# A minibinder against a MaoC-like domain-containing protein

The target is a MaoC-like domain-containing protein from Eubacteriales.

Target sequence: MNEKEKNVQSIPMGQKAYYSKTISEADVTLFAGITGDSQPLSTNAEFAAATSAGRCAVQSELLASYTWPVSTEIASPGAVTIDQELTFYKPVYVGDTITVVGEVTRKVLEKKYVYVRTTVYNQNDEIVADGYVRELMQVH

Starting binder sequence: RIVLLLPDEVGGHENYLLMFQDGNKVLTLFYSTRYEDTEDRRALIAAAKAGDDEETLRRLKEVAAQ

Structure prediction before any mutation:
Amino acid sequence: MNEKEKNVQSIPMGQKAYYSKTISEADVTLFAGITGDSQPLSTNAEFAAATSAGRCAVQSELLASYTWPVSTEIASPGAVTIDQELTFYKPVYVGDTITVVGEVTRKVLEKKYVYVRTTVYNQNDEIVADGYVRELMQVH
Amino acid sequence: RIVLLLPDEVGGHENYLLMFQDGNKVLTLFYSTRYEDTEDRRALIAAAKAGDDEETLRRLKEVAAQ
């Protein structure tokens, strides 16, 4: 086993990691360009200003990707991410600051899975999203 | 719905990122032929490439339940 590589047994239940990000218009625009998914509410400030929200909303998929740093910190090196589910409760807008809290809540030793619960808070300490990321550990 | 084919930077394998919105949820799959190359995951990617949203979502939920 490589000293730097983690395995399913050595990652303790309840281990936490944190990631914070103030979301910029550039982040939203770059994500839309990379993925080909340009939504007017998230990429067009004039359109968003004309709606009842009044600001550009951040794409749900981009928000989901901001949970990956915490699962990577917990399980890497030595893991690959295999899937994720994230449920959204409140919109997030350009200019908002999110804080993601990852916590190991489940392990499946025979499959080498580690599940990291990922909870996303906004700058007002409100939960805006909650879900998990599943990591496949490469070493026993 | 986002389907992104990511070239394998270390050579020889296919990598996919699939993100699918289902109501107020986002379901994400990172599929690599290097790490988890199963018939279920290959079928999921094939449905996604065909643009069959109902089949893609159904298979994604099945893979997630494993």

All structures and outcomes here are computed, not measured.

## The paired strand and its neighbours

If Lys25Tyr + Thr28His + Glu36Ser is engineered into the starting binder, the target is predicted to find it a far looser partner. In the binder's third strand, Lys25 makes a salt bridge with target Glu85, while Thr28 holds target Gln84 through both backbone and side chain. Binder Glu36, in a loop, only grazes the target. The variant cannot be placed reliably, so lost polar bonds and crowding are plausible causes, but no single change can be blamed.

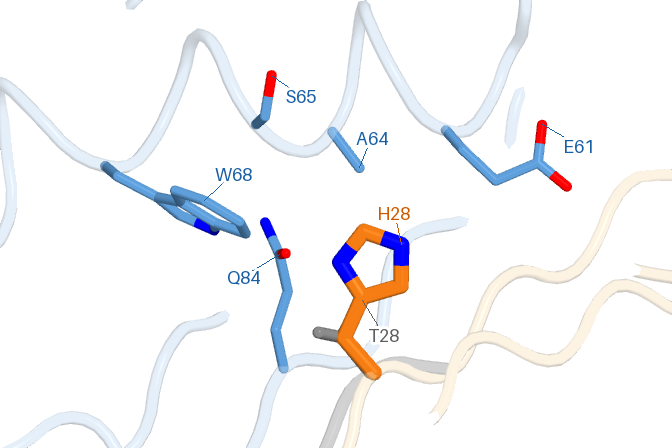
Thr28His near target Ala64, Trp68 and Gln84, with the old side chain gray, the new one orange and target residues blue. The close-ups each come from a single predicted structure, whose polar contacts are dashed; the text goes by what most predictions agree on, which may be fewer bonds.

If Gln21Arg + Leu27Tyr + Leu29Arg is introduced, the computed verdict for binding is essentially no change. Binder Arg21, in the second strand, stays as peripheral as the glutamine, and Tyr27 rests on target Glu85 as the leucine does. Binder Arg29 brings a positive charge close to target Arg134, which could be unfavorable, though any cost is hidden in this combination. The starting design stays.

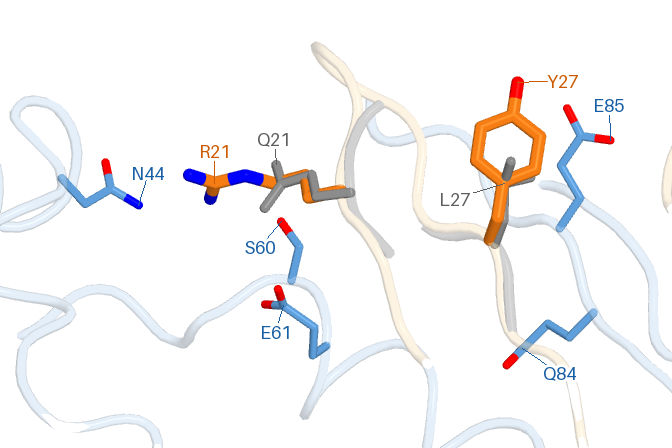
Gln21Arg and Leu27Tyr with target Asn44, Ser60, Glu61, Gln84 and Glu85.

Carrying Lys25Phe + Phe30Trp, the binder is expected to attach much less firmly. Further along the third strand, binder Phe30 lies against target Trp68, Thr81 and Ile82 and pairs its backbone with Ile82. Tryptophan may be too large there, and phenylalanine at binder position 25 cannot form the salt bridge to target Glu85. With no dependable model of the complex, both explanations remain inferences.

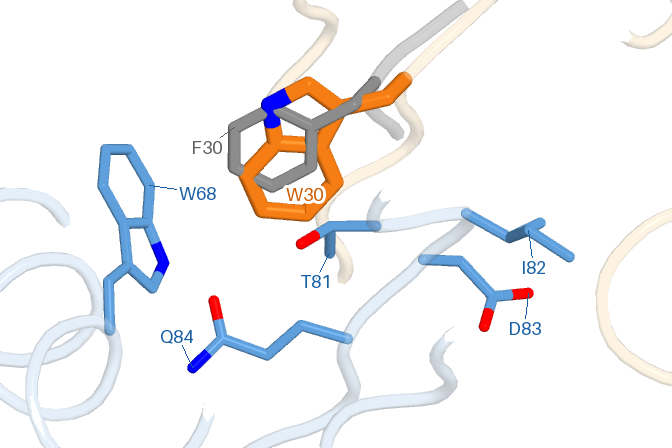
Phe30Trp among target Trp68, Thr81, Ile82, Asp83 and Gln84.

With Thr28Tyr + Glu36Leu built in, the binder becomes a looser partner in the prediction. Binder Tyr28 keeps the backbone pairing with target Gln84 and reaches target Ala64, but gives up threonine's side-chain hydrogen bond. Binder Leu36 gains hydrophobic contact with target Ile82 and Leu136. Meanwhile binder Leu17, Lys25 and Val26 each lose some packing, which suggests that the large ring disturbs the fit around the strand.

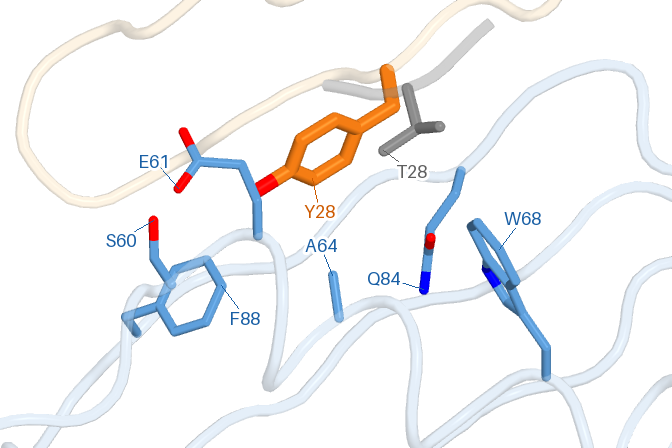
Thr28Tyr with target Ser60, Glu61, Ala64, Trp68, Gln84 and Phe88.

For Met19Asn + Val26Trp, the predicted verdict is a severe impairment of binding. Binder Val26 nestles among target Ser60, Ala64 and Phe88 while its backbone pairs with target Leu86, and binder Met19 reaches from the second strand to target Glu61. No trustworthy arrangement emerges for the variant. Tryptophan probably overfills the valine's space, although shortening methionine to a polar asparagine may also contribute.

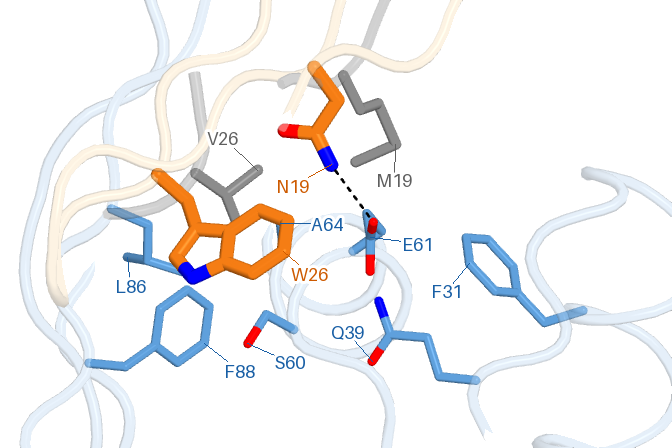
Val26Trp and Met19Asn near target Phe31, Ser60, Glu61, Ala64, Leu86 and Phe88.

## The helices and the face of the sheet

Carrying Lys61Arg, the binder is predicted to attach more firmly, and this becomes the best design so far. Position 61 lies in the binder's second helix, where neither side chain makes a steady target contact at this stage. The gains appear elsewhere: binder Glu36 now touches and hydrogen-bonds to target Tyr113, and the backbone of binder Ala64 bonds to target Tyr132. The effect may be indirect, perhaps through the seating of the helix.

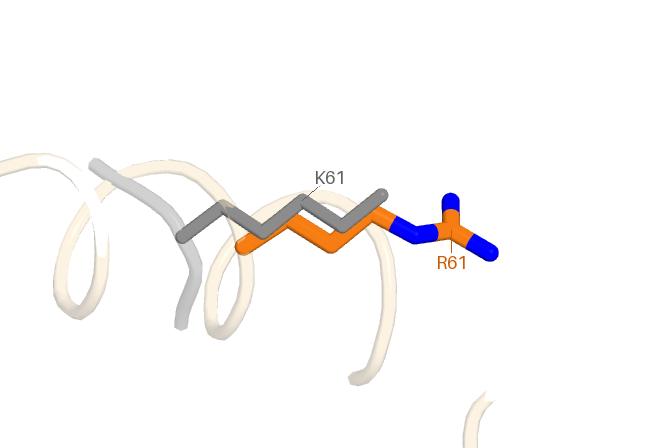
Lys61Arg, with no target residue close enough to be drawn.

If Ile2Trp + Phe30Thr + Ala64Trp is added to the Arg61 design, the target is expected to find it a much looser partner. Binder Ile2, in the first strand, touches target Phe31, Thr35 and Glu61, whereas Trp2 finds no lasting contact. Binder Thr30 hydrogen-bonds to the backbone of target Thr81 and Ile82 but loses the ring's packing, including that on target Trp68. Binder Trp64 gains contact with target Asp83, Gln84 and Glu85, apparently too little to offset the hydrophobic losses.

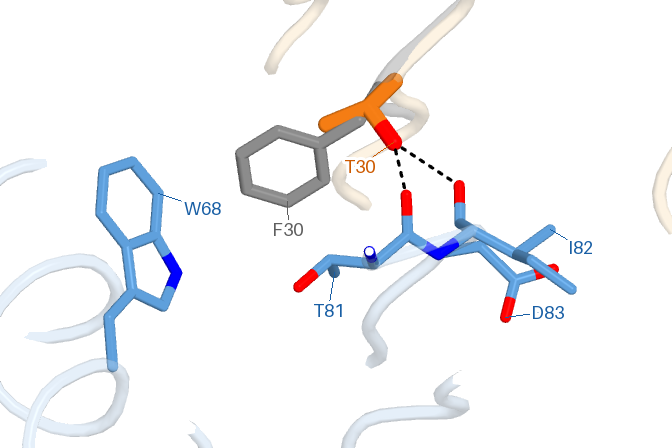
Phe30Thr beside target Trp68, Thr81, Ile82 and Asp83.

If Arg41Ile is introduced, the computed verdict for binding is impairment. Arg41, in the binder's first helix, donates a hydrogen bond to the backbone of target Ile82, which an isoleucine side chain cannot do. Binder Glu36 also lets go of target Tyr113, and binder Lys25 loses packing against target Glu85. Those losses need not be the cause, since a branched hydrophobic residue may simply suit this helix position poorly.

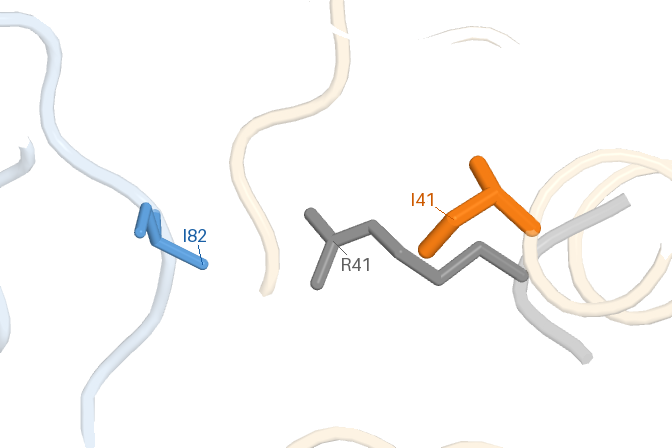
Arg41Ile and target Ile82.

With Leu17Lys, the binder is modelled as attaching about as firmly as before. Lysine at this second-strand position still leans on target Trp68, presumably using its aliphatic stem in place of leucine. The binder shifts, gaining hydrogen bonds to target Thr87 and Lys111 while its Ile2 loses its packing. These effects may cancel, and the change is not kept.

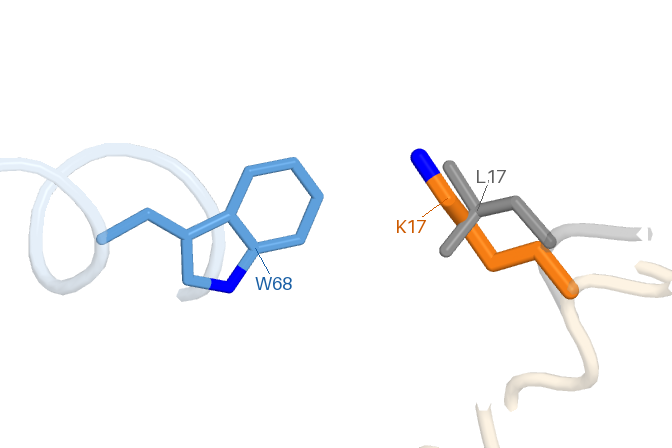
Leu17Lys next to target Trp68.

Engineering in Leu4Arg + Thr28Asp + Phe30Tyr gives the target a far looser predicted partner. Binder Leu4 normally rests on target Thr35, Thr28 on target Gln84, and Phe30 on the patch around target Trp68. The changes put two charges and a hydroxyl into these packed positions, where shedding water is likely to be costly. The variant has no reliable placement, so its contacts cannot test that idea.

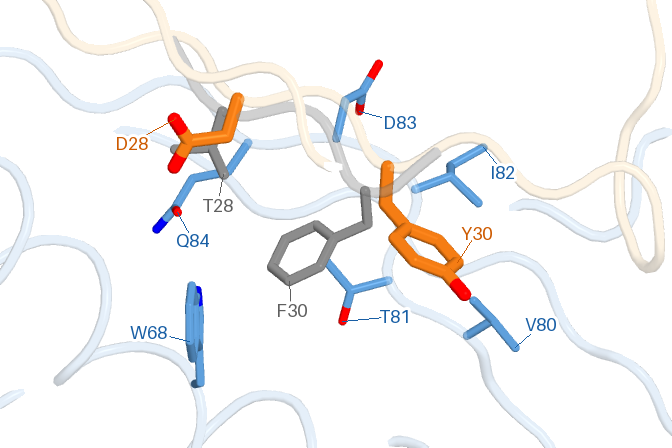
Phe30Tyr and Thr28Asp with target Trp68 and the stretch from Val80 to Gln84.

For Ala64Gly, the predicted verdict is little change in binding. Near the end of the binder's second helix, glycine loses alanine's backbone hydrogen bond to target Tyr132 and only skims the surface. Binder Val63 picks up contact with target Asp83, while binder Glu36 releases target Tyr113. The contacts that arrived with Lys61Arg therefore look dispensable. Alanine stays in the best design so far.

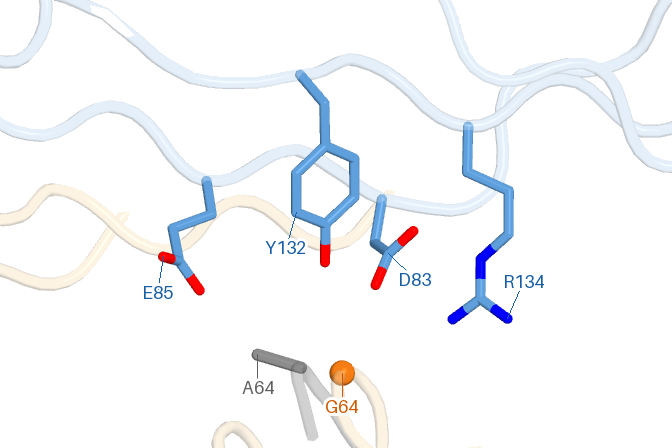
Ala64Gly near target Asp83, Glu85, Tyr132 and Arg134.

## The pocket beside target Phe88

Carrying Val26Leu, the binder is expected to attach with roughly equal firmness. Leucine preserves the backbone pairing with target Leu86 and still meets target Ser60, Glu61 and Phe88, though no longer target Ala64. Binder Ile2 loses its contacts as binder Val3 reaches target Glu61. The pocket seems to accept a slightly larger aliphatic residue without rewarding it, and valine is retained.

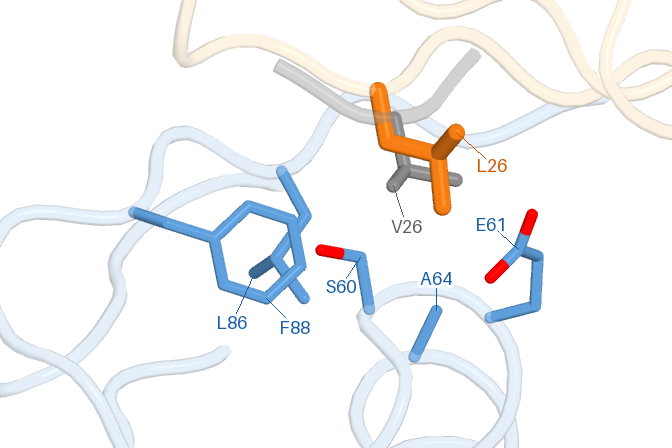
Val26Leu among target Ser60, Glu61, Ala64, Leu86 and Phe88.

If Leu17Gln + Val26Ile is engineered in, the target is predicted to find the binder a far looser partner. Binder Gln17 still touches target Trp68, and Ile26 keeps all of valine's contacts. The visible losses are the packing of binder Met19 on target Trp68 and of binder Glu36 on target Tyr113. These hardly explain so large a drop, and neither change is tested alone.

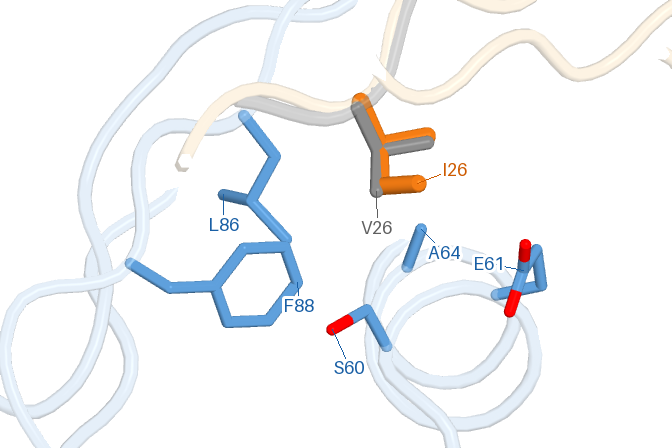
Val26Ile among target Ser60, Glu61, Ala64, Leu86 and Phe88.

## The rim around target Ile82 and Arg134

If Thr38Ser + Arg41Asn is introduced, the computed verdict for binding is improvement, and both changes join Arg61 in the best design so far. Neither Ser38, in a binder loop, nor Asn41 contacts the target steadily, although binder Lys25 gains a hydrogen bond to target Thr87. The contacts lost with Arg41Ile are lost here too, so they cannot account for the opposite outcomes. Small polar residues may suit the start of this helix, but the credit belongs to the pair.

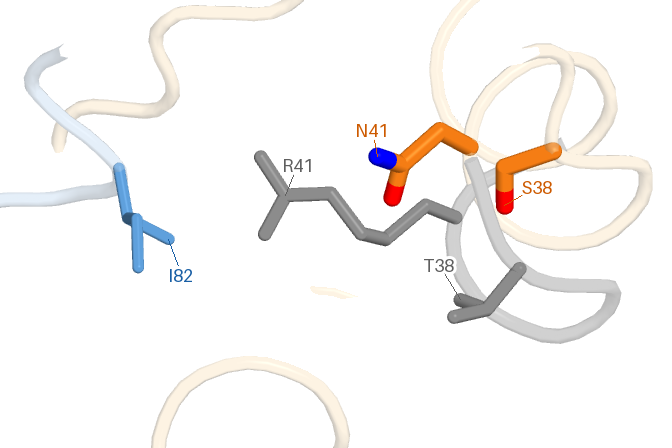
Arg41Asn and Thr38Ser with target Ile82.

Carrying Leu29Arg + Asp40Ala as well, the binder is predicted to attach less firmly. Leu29, in the binder's third strand, only brushes target Ile82, and arginine adds just a glancing contact with target Asp83. Binder position 40, in the first helix, has no steady target contact with either side chain. The contacts leave this decline unexplained.

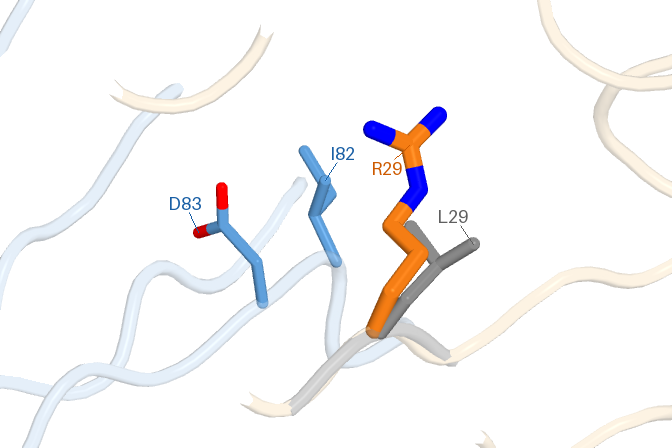
Leu29Arg beside target Ile82 and Asp83.

With Leu29Arg alone added to the best design so far, the target is expected to find a much looser partner. Binder Arg29 now approaches target Arg134, and hydrogen bonds disappear between binder Val63 and target Arg134 and between binder Lys25 and target Thr87. Charge repulsion is a reasonable suspect. However, the same approach carries no net cost alongside Gln21Arg + Leu27Tyr in the starting design, so any penalty seems to depend on the surrounding sequence.

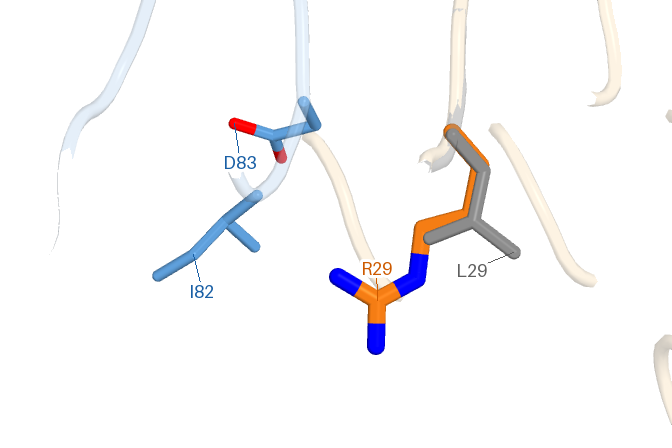
Leu29Arg with target Ile82 and Asp83.

If Glu36Asn + Glu39Ala + Ala64Met is introduced, the predicted verdict for binding is improvement, and all three changes are kept. Binder Asn36 settles against target Ile82, where the glutamate had no steady contact, and binder position 39 remains off the interface. Binder Met64 lies across target Asp83 and Glu85, and its backbone takes over from Val63 in bonding to target Arg134. Added packing and less negative charge near an acidic stretch of the target may both help, but the contributions are not separated.

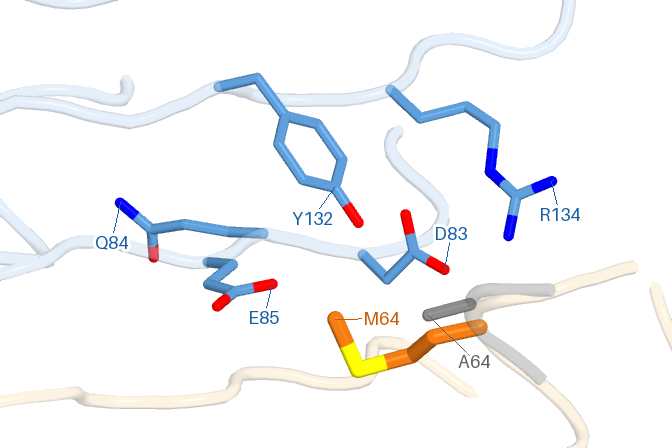
Ala64Met with target Asp83, Gln84, Glu85, Tyr132 and Arg134.

## The whole interface

The best design overall carries Glu36Asn + Thr38Ser + Glu39Ala + Arg41Asn + Lys61Arg + Ala64Met and is predicted to bind far better than the start. Its interface is modelled with confidence, and binder Arg61 now forms a salt bridge with target Glu85.

Final binder sequence: RIVLLLPDEVGGHENYLLMFQDGNKVLTLFYSTRYNDSADNRALIAAAKAGDDEETLRRLREVMAQ

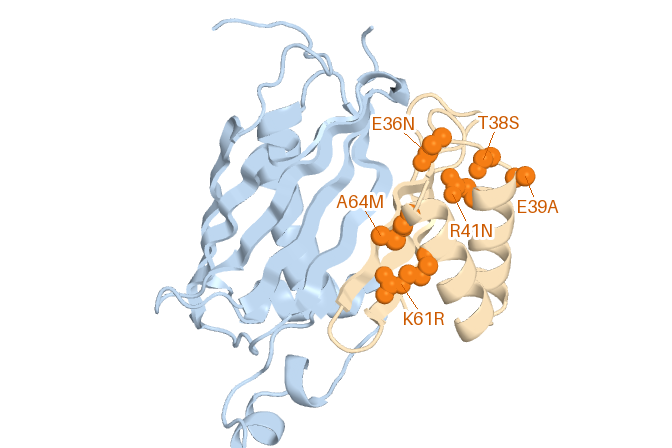
The final complex, with the target pale blue, the binder pale orange and side chains that differ from the start as orange spheres.

The predictions favor a binder whose third strand and preceding loop pair, backbone to backbone, with target Ile82, Gln84, Leu86 and Phe88. Along that strand they favor lysine at 25 for target Glu85 and Thr87, valine or leucine at 26 beside target Phe88, threonine at 28 for target Gln84, and phenylalanine at 30 against target Trp68. Binder Leu17 and Met19 add aliphatic cover over Trp68, with lysine tolerated at 17. Most of these preferences are inferred from combined changes.

Every retained change lies outside the binder's sheet. There the predictions favor arginine at 61 and, as parts of combinations, methionine at 64 over target Asp83 and Glu85, small neutral polar residues at 36, 38 and 41, and alanine at 39. They disfavor variants with aromatic residues at binder positions 25, 26 or 28, replacements for Phe30, isoleucine at 41, or Gln17 together with Ile26. Arginine at binder position 29, near target Arg134, is also best avoided.